A nanobody against a bacterial MIP18 family-like protein

The target was a bacterial MIP18 family-like domain-containing protein: MKLREKIIQRLKEVIDPETLVDVVSMGLIKNLNVTEEGNVSLEFQPSSSVCPLALPLALDIENALKTLSEIRDLSVTIRDHQMAVELNRYLKKERE

The starting nanobody, numbered sequentially along its chain, was: EVQLVESGGGLVQAGGSLRLSCVASGISVEDSVLAWYRQPPGNERDWVATIVVPFKFYADSVKGRFTVSRDNAKNTLYLQMNSLEPEDTATYYCWDYRRRIWGQGTLVTVSS

In silico complex, binder last:
């Protein structure tokens, strides 16, 4: 199975607690890019711009993908949220 | 066993204040994503406030009037409710994100 397919299958295990539907089926994963070297980036678009669970869901997404040893570098960015700058700054700190 | 136990509800006049408590056991409030929800009579549960340290989030309807906080030593989540309105009448529930666990609720009645 190709890395992109593994990523999508793993993300289907991440469940939004309000809808009880996985983040992939809800269309919350945007702009997934996977290079042959294992560099992975994606954007997480919460279901609303004021979603209070955007940060814990983004962390759950990161943690799910970190279990895939084929990923060399991973970048998850929150988009379309009123606090995106602050939340992404927090996520960047976790990477360093 | 993980438990969340709410208290502090009661009858209060419009414009008044109440502080709700949610005492946790089996989990640490310091390390948890915790929220307050409320269910008005005959209606669905509505989100009120969430604490995801270091961030706090509030529903528009309570912004500026309600404050969520925690006391790590007492393993307790608080909701300070000021300038209460009749529309705030509801059963208030504490909720843990990770375990998807609810408390039993505490009733707040705001009379005009």
């Amino acid at each position: 199975m190709k890395l992109r397919e593994k990523i999508i299958q793993r993300l289907k295990e991440v469940i939004d607690p309000e809808t009880l539907v996985d983040v992939v089926s809800m269309g919350l994963i945007k702009n997934l890019n996977v290079t042959e070297e294992g560099n992975v980036s994606l954007e997480f678009q919460p279901s609303s711009s004021v979603c209070p669970l955007a940060l814990p869901l983004a962390l759950d997404i990161e943690n799910a993908l970190k279990t895939l040893s084929e990923i060399r570098d991973l970048s998850v960015t929150i988009r379309d949220h009123q606090m995106a700058v602050e939340l992404n700054r927090y996520l960047k700190k976790e990477r360093e | 066993e993980v438990q969340l136990v709410e208290s502090g509800g009661g009858l209060v006049q419009a414009g008044g204040s109440l502080r709700l408590s949610c005492v946790a056991s089996g989990i640490s409030v310091e390390d948890s994503v915790l929220a307050w929800y409320r269910q008005p009579p005959g209606n669905e549960r509505d989100w009120v406030a969430t604490i995801v340290v270091p961030f706090k989030f509030y529903a528009d309807s309570v912004k500026g009037r309600f404050t969520v906080s925690r006391d790590n030593a007492k393993n307790t989540l608080y909701l300070q409710m000021n300038s209460l309105e009749p529309e705030d009448t509801a059963t208030y529930y504490c909720w843990d994100y990770r375990r998807r666990i609810w408390g039993q609720g505490t009733l707040v009645t705001v009379s005009s």

Every structure here was computed, and every outcome is a prediction from a modeled interface score, not a measurement.

The first candidate carried R100Y, in the binder's CDR3 loop, and ranked lower than the starting design. Arg100 had rested against target Pro17. Tyrosine kept that contact and reached target Leu20, while the binder's framework Tyr37 gained a hydrogen bond to target Glu18. These gains do not explain the decline, and show that more contacts need not make a better design.

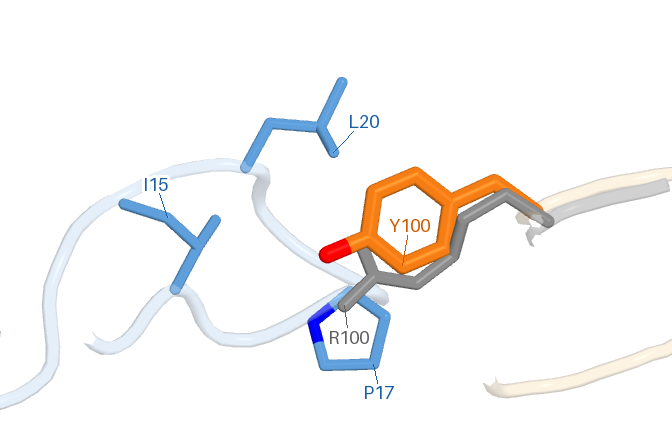
R100Y near target Ile15, Pro17 and Leu20, with the old side chain gray, the new one orange and target residues blue. Each close-up shows one of several predicted models, with close polar atoms joined by dashes; some don't hold up in repeat predictions, and the text doesn't count them.

The next candidate paired F57Y in CDR2 with R100F, and was predicted to bind far worse than the start. Binder Phe57 had packed against target Pro52 and Met83, and Arg100 against target Pro17, but the edited binder could not be placed reliably. A hydroxyl may be unwelcome among those nonpolar neighbors of Phe57, although either edit could have been responsible.

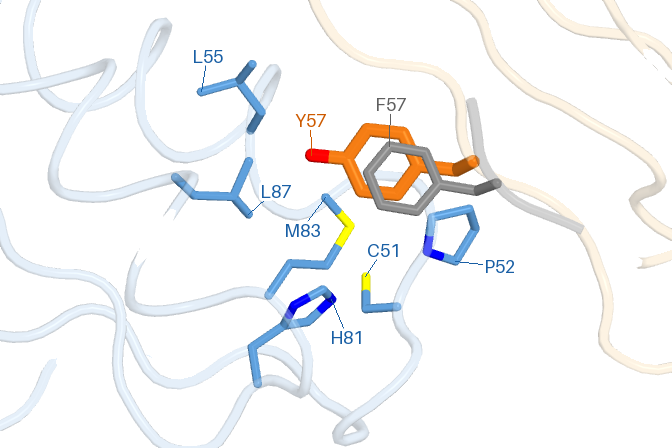
F57Y among target Pro52, Leu55, His81 and Met83.

V52I, in CDR2, was inferior to the start by the score. Binder Val52 lay against Leu55 and Pro56 in a target helix. Isoleucine kept both contacts, and binder Tyr97 gained packing against target Asp60. Since isoleucine is just as nonpolar and only a carbon larger, the site may have little room to spare.

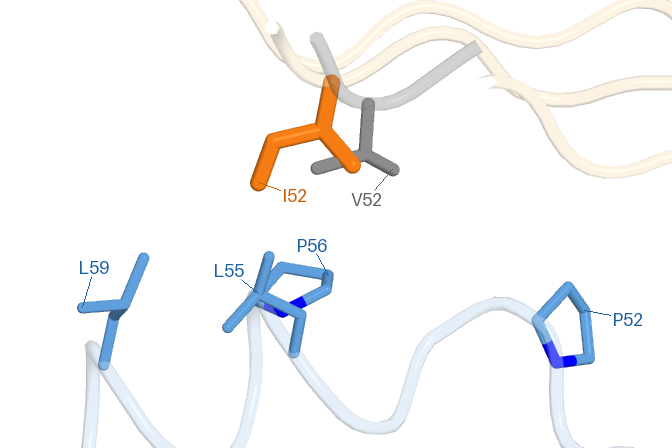
V52I beside target Pro52, Leu55, Pro56 and Leu59.

At the same position, V52E weakened predicted binding relative to the start. Glutamate still touched target Leu55 and Pro56, binder Tyr37 formed a hydrogen bond to target Glu18, and binder Tyr97 packed against target Asp60. The likely cost was taking a carboxylate partly out of water and setting it against a nonpolar surface.

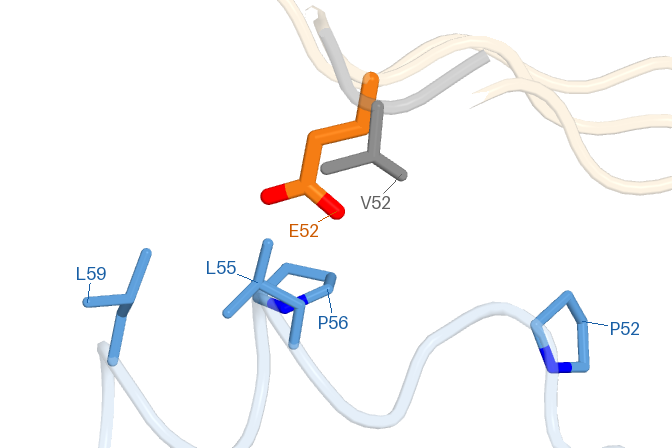
V52E beside target Pro52, Leu55, Pro56 and Leu59.

The CDR3 edit R98Y was predicted to be harmful. In the starting design, Arg98 formed a salt bridge with Asp60 on a target helix. With tyrosine there, no dependable model of the complex emerged. A neutral ring cannot replace a charge pair, which suggests that the bridge mattered.

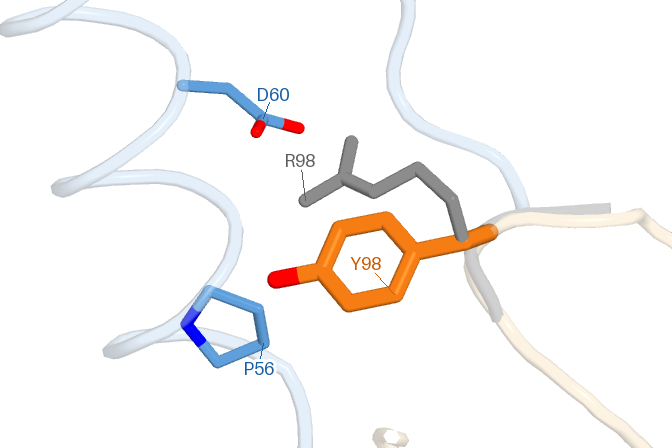
R98Y with target Pro56 and Asp60.

Combining R98A with R100D gave a candidate that ranked far lower than the start. The binder gave up the arginines that had met target Asp60 and Pro17, and its position became uncertain. Alanine cannot form the salt bridge, and aspartate may have brought negative charge too near target Glu18, but these effects could not be separated.

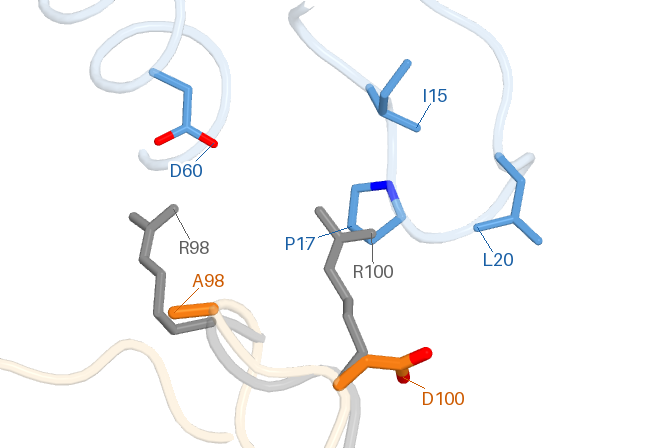
R98A and R100D with target Ile15, Pro17, Leu20 and Asp60.

P54E and K56T, made together in CDR2, ranked higher than the start, and both were carried forward in the best design so far. Glu54 packed against target Tyr90, as proline had, and the neighboring binder Val53 now joined it on that helix residue. Neither lysine nor threonine at binder position 56 had a lasting target contact. Removing proline's backbone constraint may have let the loop settle against the ring, though neither edit was tested alone.

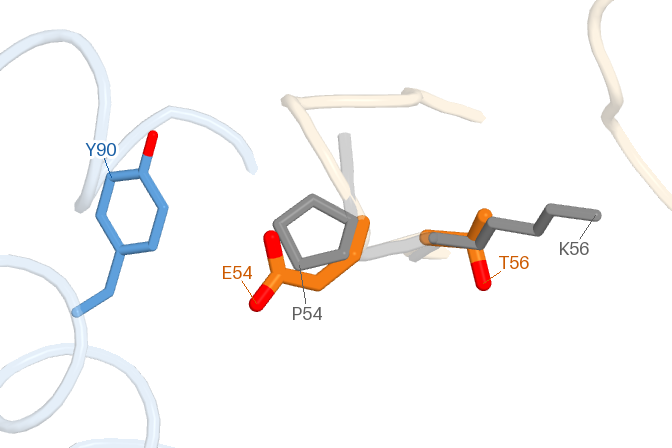
P54E and K56T with target Tyr90.

With V52A, predicted binding was far weaker than for the best design so far. Valine had covered target Leu55 and Pro56, whereas the alanine variant had no trustworthy placement. A lone methyl group probably left that surface poorly covered. Taken with the isoleucine and glutamate results, this suggests a site sensitive to both size and polarity.

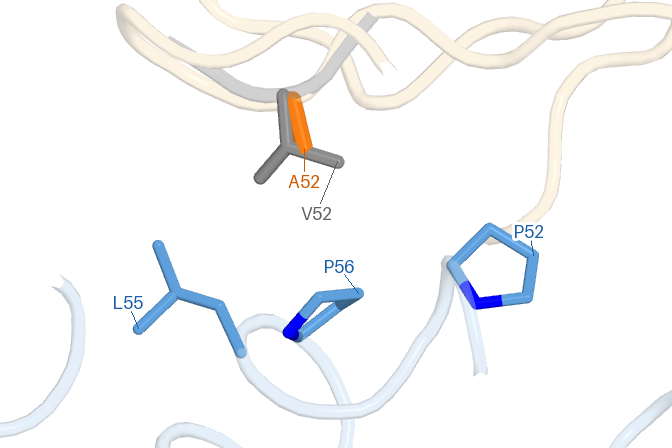
V52A overlaid on the earlier design's pose, with target Pro52, Leu55 and Pro56.

A candidate with F55H in CDR2 and R100L was far inferior by the score. Binder Phe55 had nestled among target Leu55, Met83, Glu86, Leu87 and Tyr90, while Arg100 touched target Ile15 and Pro17 in the best design so far. The new complex was too uncertain to assign contacts. A smaller, more polar histidine plausibly suited the largely hydrophobic patch poorly, but the leucine's share is unknown.

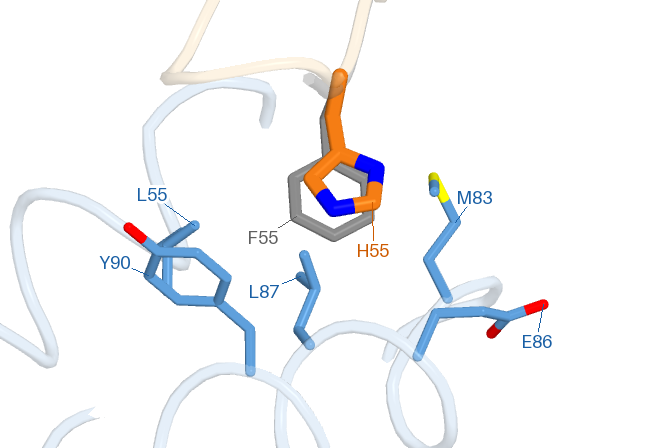
F55H overlaid on the earlier design's pose, with target Leu55, Met83, Glu86, Leu87 and Tyr90.

Y97W, in CDR3, was predicted to be very harmful. Tyr97 had packed against target Pro17, Leu53, Pro56 and Asp60, and had hydrogen-bonded to that aspartate. Tryptophan kept target Pro17 and Leu53 and added Glu18, but lost Pro56 and Asp60. Binder Trp95 also lost its own packing against target Pro17 and Leu53, so the larger ring seems to have both sacrificed a polar anchor and crowded out a neighbor.

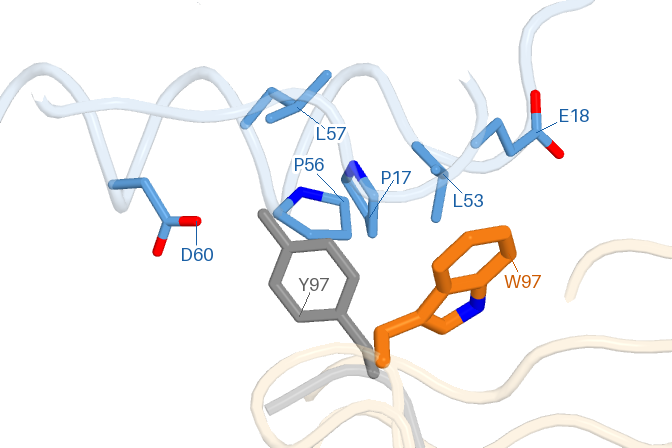
Y97W among target Pro17, Glu18, Leu53, Pro56 and Asp60.

V52I returned alongside R100S, and the pair ranked far lower than the best design so far. Ile52 again met target Leu55 and Pro56, but Ser100 made no persistent contact where arginine had reached target Ile15 and Pro17. Binder Thr50 also came away from target Pro52. V52I alone had cost less in the starting design, so the short, polar serine probably added to the loss.

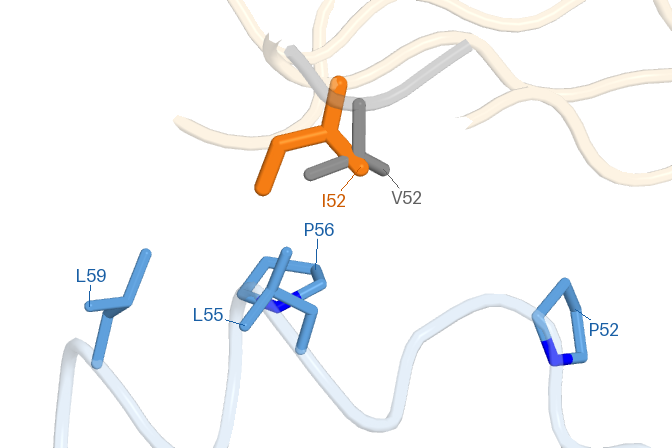
V52I with target Pro52, Leu55, Pro56 and Leu59.

The candidate carrying E54K and Y97H was predicted to bind far worse. Binder Glu54 had leaned on target Tyr90, and binder Tyr97 had spanned the surface from target Pro17 to Asp60. No reliable arrangement was found afterward. Histidine may be too short to reproduce tyrosine's hydrogen bond, though the charge reversal in CDR2 could also have contributed.

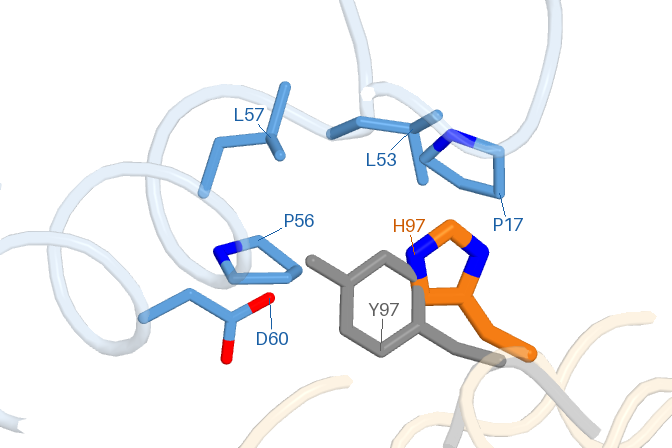
Y97H among target Pro17, Leu53, Pro56 and Asp60.

R99S, in CDR3, was superior by the score and joined P54E and K56T in the best design so far. Neither Arg99 nor Ser99 touched the target consistently, so the contacts do not explain the gain. One possibility is that removing the middle of three consecutive arginines eased repulsion within the binder's loop.

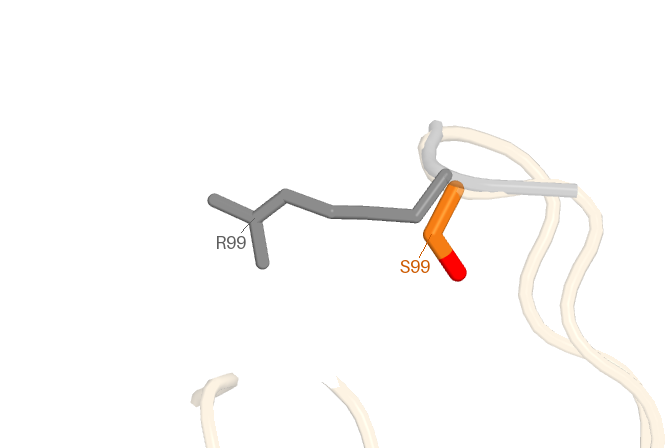
R99S, with no target residue close enough to be drawn.

F55R made predicted binding far weaker than that of the best design so far. Of phenylalanine's target partners, Leu55, Met83, Glu86, Leu87 and Tyr90, arginine kept only Glu86. It formed a salt bridge there, and the binder sat differently on the target. The new charge pair apparently could not repay the loss of broad hydrophobic packing.

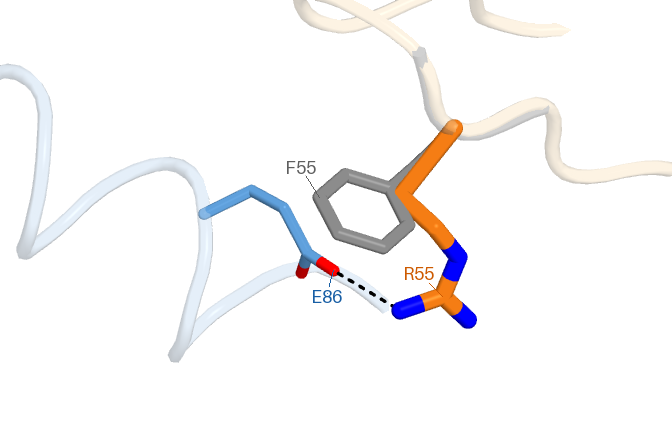
F55R with target Glu86, the old binder overlaid on the new pose.

Together, F57V and Y97R were predicted to be very harmful. The edits removed the binder ring lying on target Pro52 and Met83 and the one lying on target Pro17, Leu53, Pro56 and Asp60, and the binding mode became unclear. Arginine could in principle pair with that aspartate, but the loss of aromatic packing at either site may have mattered more.

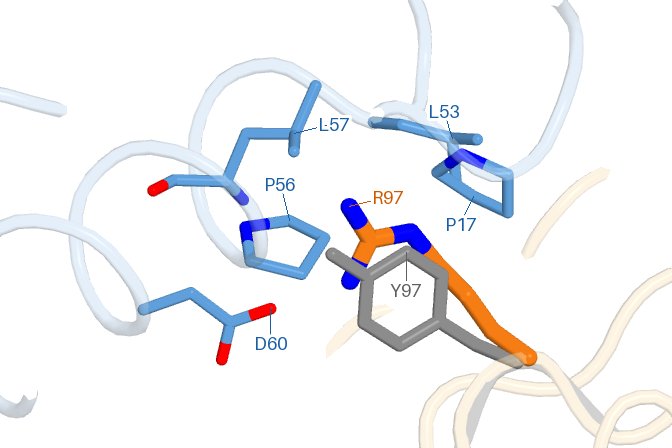
Y97R overlaid on the earlier design's pose, with target Pro17, Leu53, Pro56 and Asp60.

T50S with F55M, both in CDR2, ranked far lower. Binder Thr50 had touched target Pro52, and Phe55 had filled the patch around target Met83 and Leu87. Their replacements could not be positioned with confidence. Serine lacks threonine's methyl group, and methionine lacks phenylalanine's flat, rigid face, so shape may matter even when polarity is similar. Neither edit was isolated.

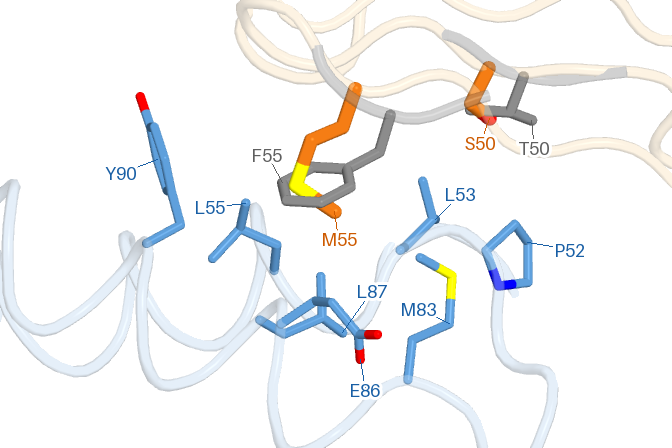
T50S and F55M with target Pro52, Leu55, Met83, Leu87 and Tyr90.

The R100I candidate was predicted to bind better than the best design so far, and the edit was kept. Isoleucine packed against target Pro17, just as arginine had, so no new partner explains the gain. A compact, branched hydrocarbon may fit the proline ring better than a flexible, charged arginine or the bulkier tyrosine tried earlier.

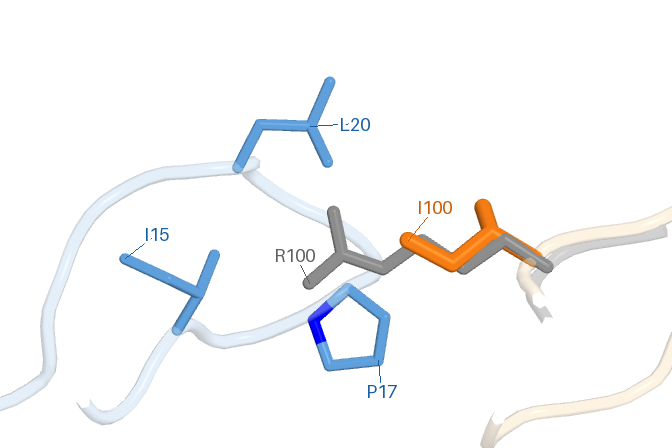
R100I near target Ile15, Pro17 and Leu20.

The best design overall carried P54E, K56T, R99S and R100I. It ranked far higher than the start, and its interface was modeled with confidence.

Its sequence was: EVQLVESGGGLVQAGGSLRLSCVASGISVEDSVLAWYRQPPGNERDWVATIVVEFTFYADSVKGRFTVSRDNAKNTLYLQMNSLEPEDTATYYCWDYRSIIWGQGTLVTVSS

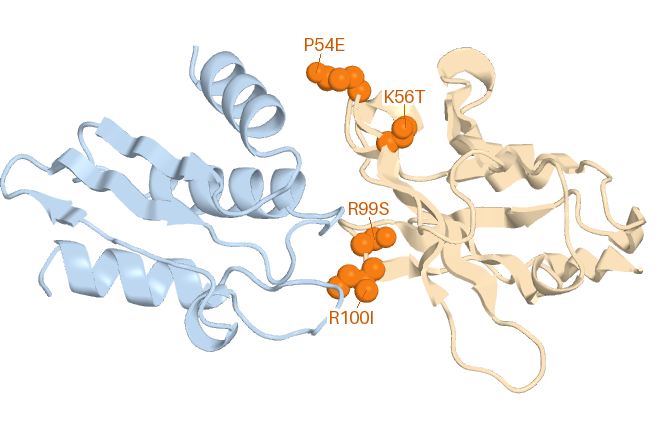
The final complex, with the target pale blue, the binder pale orange and side chains that differ from the start as orange spheres.

Against this target, the predictions favored a binder that fitted closely over a mostly nonpolar surface. In CDR2, that meant Phe55 in the patch formed by target Leu55, Met83, Glu86, Leu87 and Tyr90, and a valine at binder position 52 against target Leu55 and Pro56. Binder Trp47, Thr50 and Phe57 surrounded target Pro52, though none was edited alone. Glu54 and Thr56 were favored as a pair in the binder, with Val53 and Glu54 lying on target Tyr90.

In CDR3, the predictions favored engaging target Asp60 through both a hydrogen bond from Tyr97 and a salt bridge from Arg98, while leaving Trp95 room to cover target Pro17 and Leu53. Serine was preferred to arginine at binder position 99, and isoleucine to arginine or tyrosine at position 100. The predictions argued against enlarging, shrinking or charging the binder's Val52, trading its Phe55 for a charge, widening its Tyr97 to tryptophan, or giving up the positive charge of its Arg98.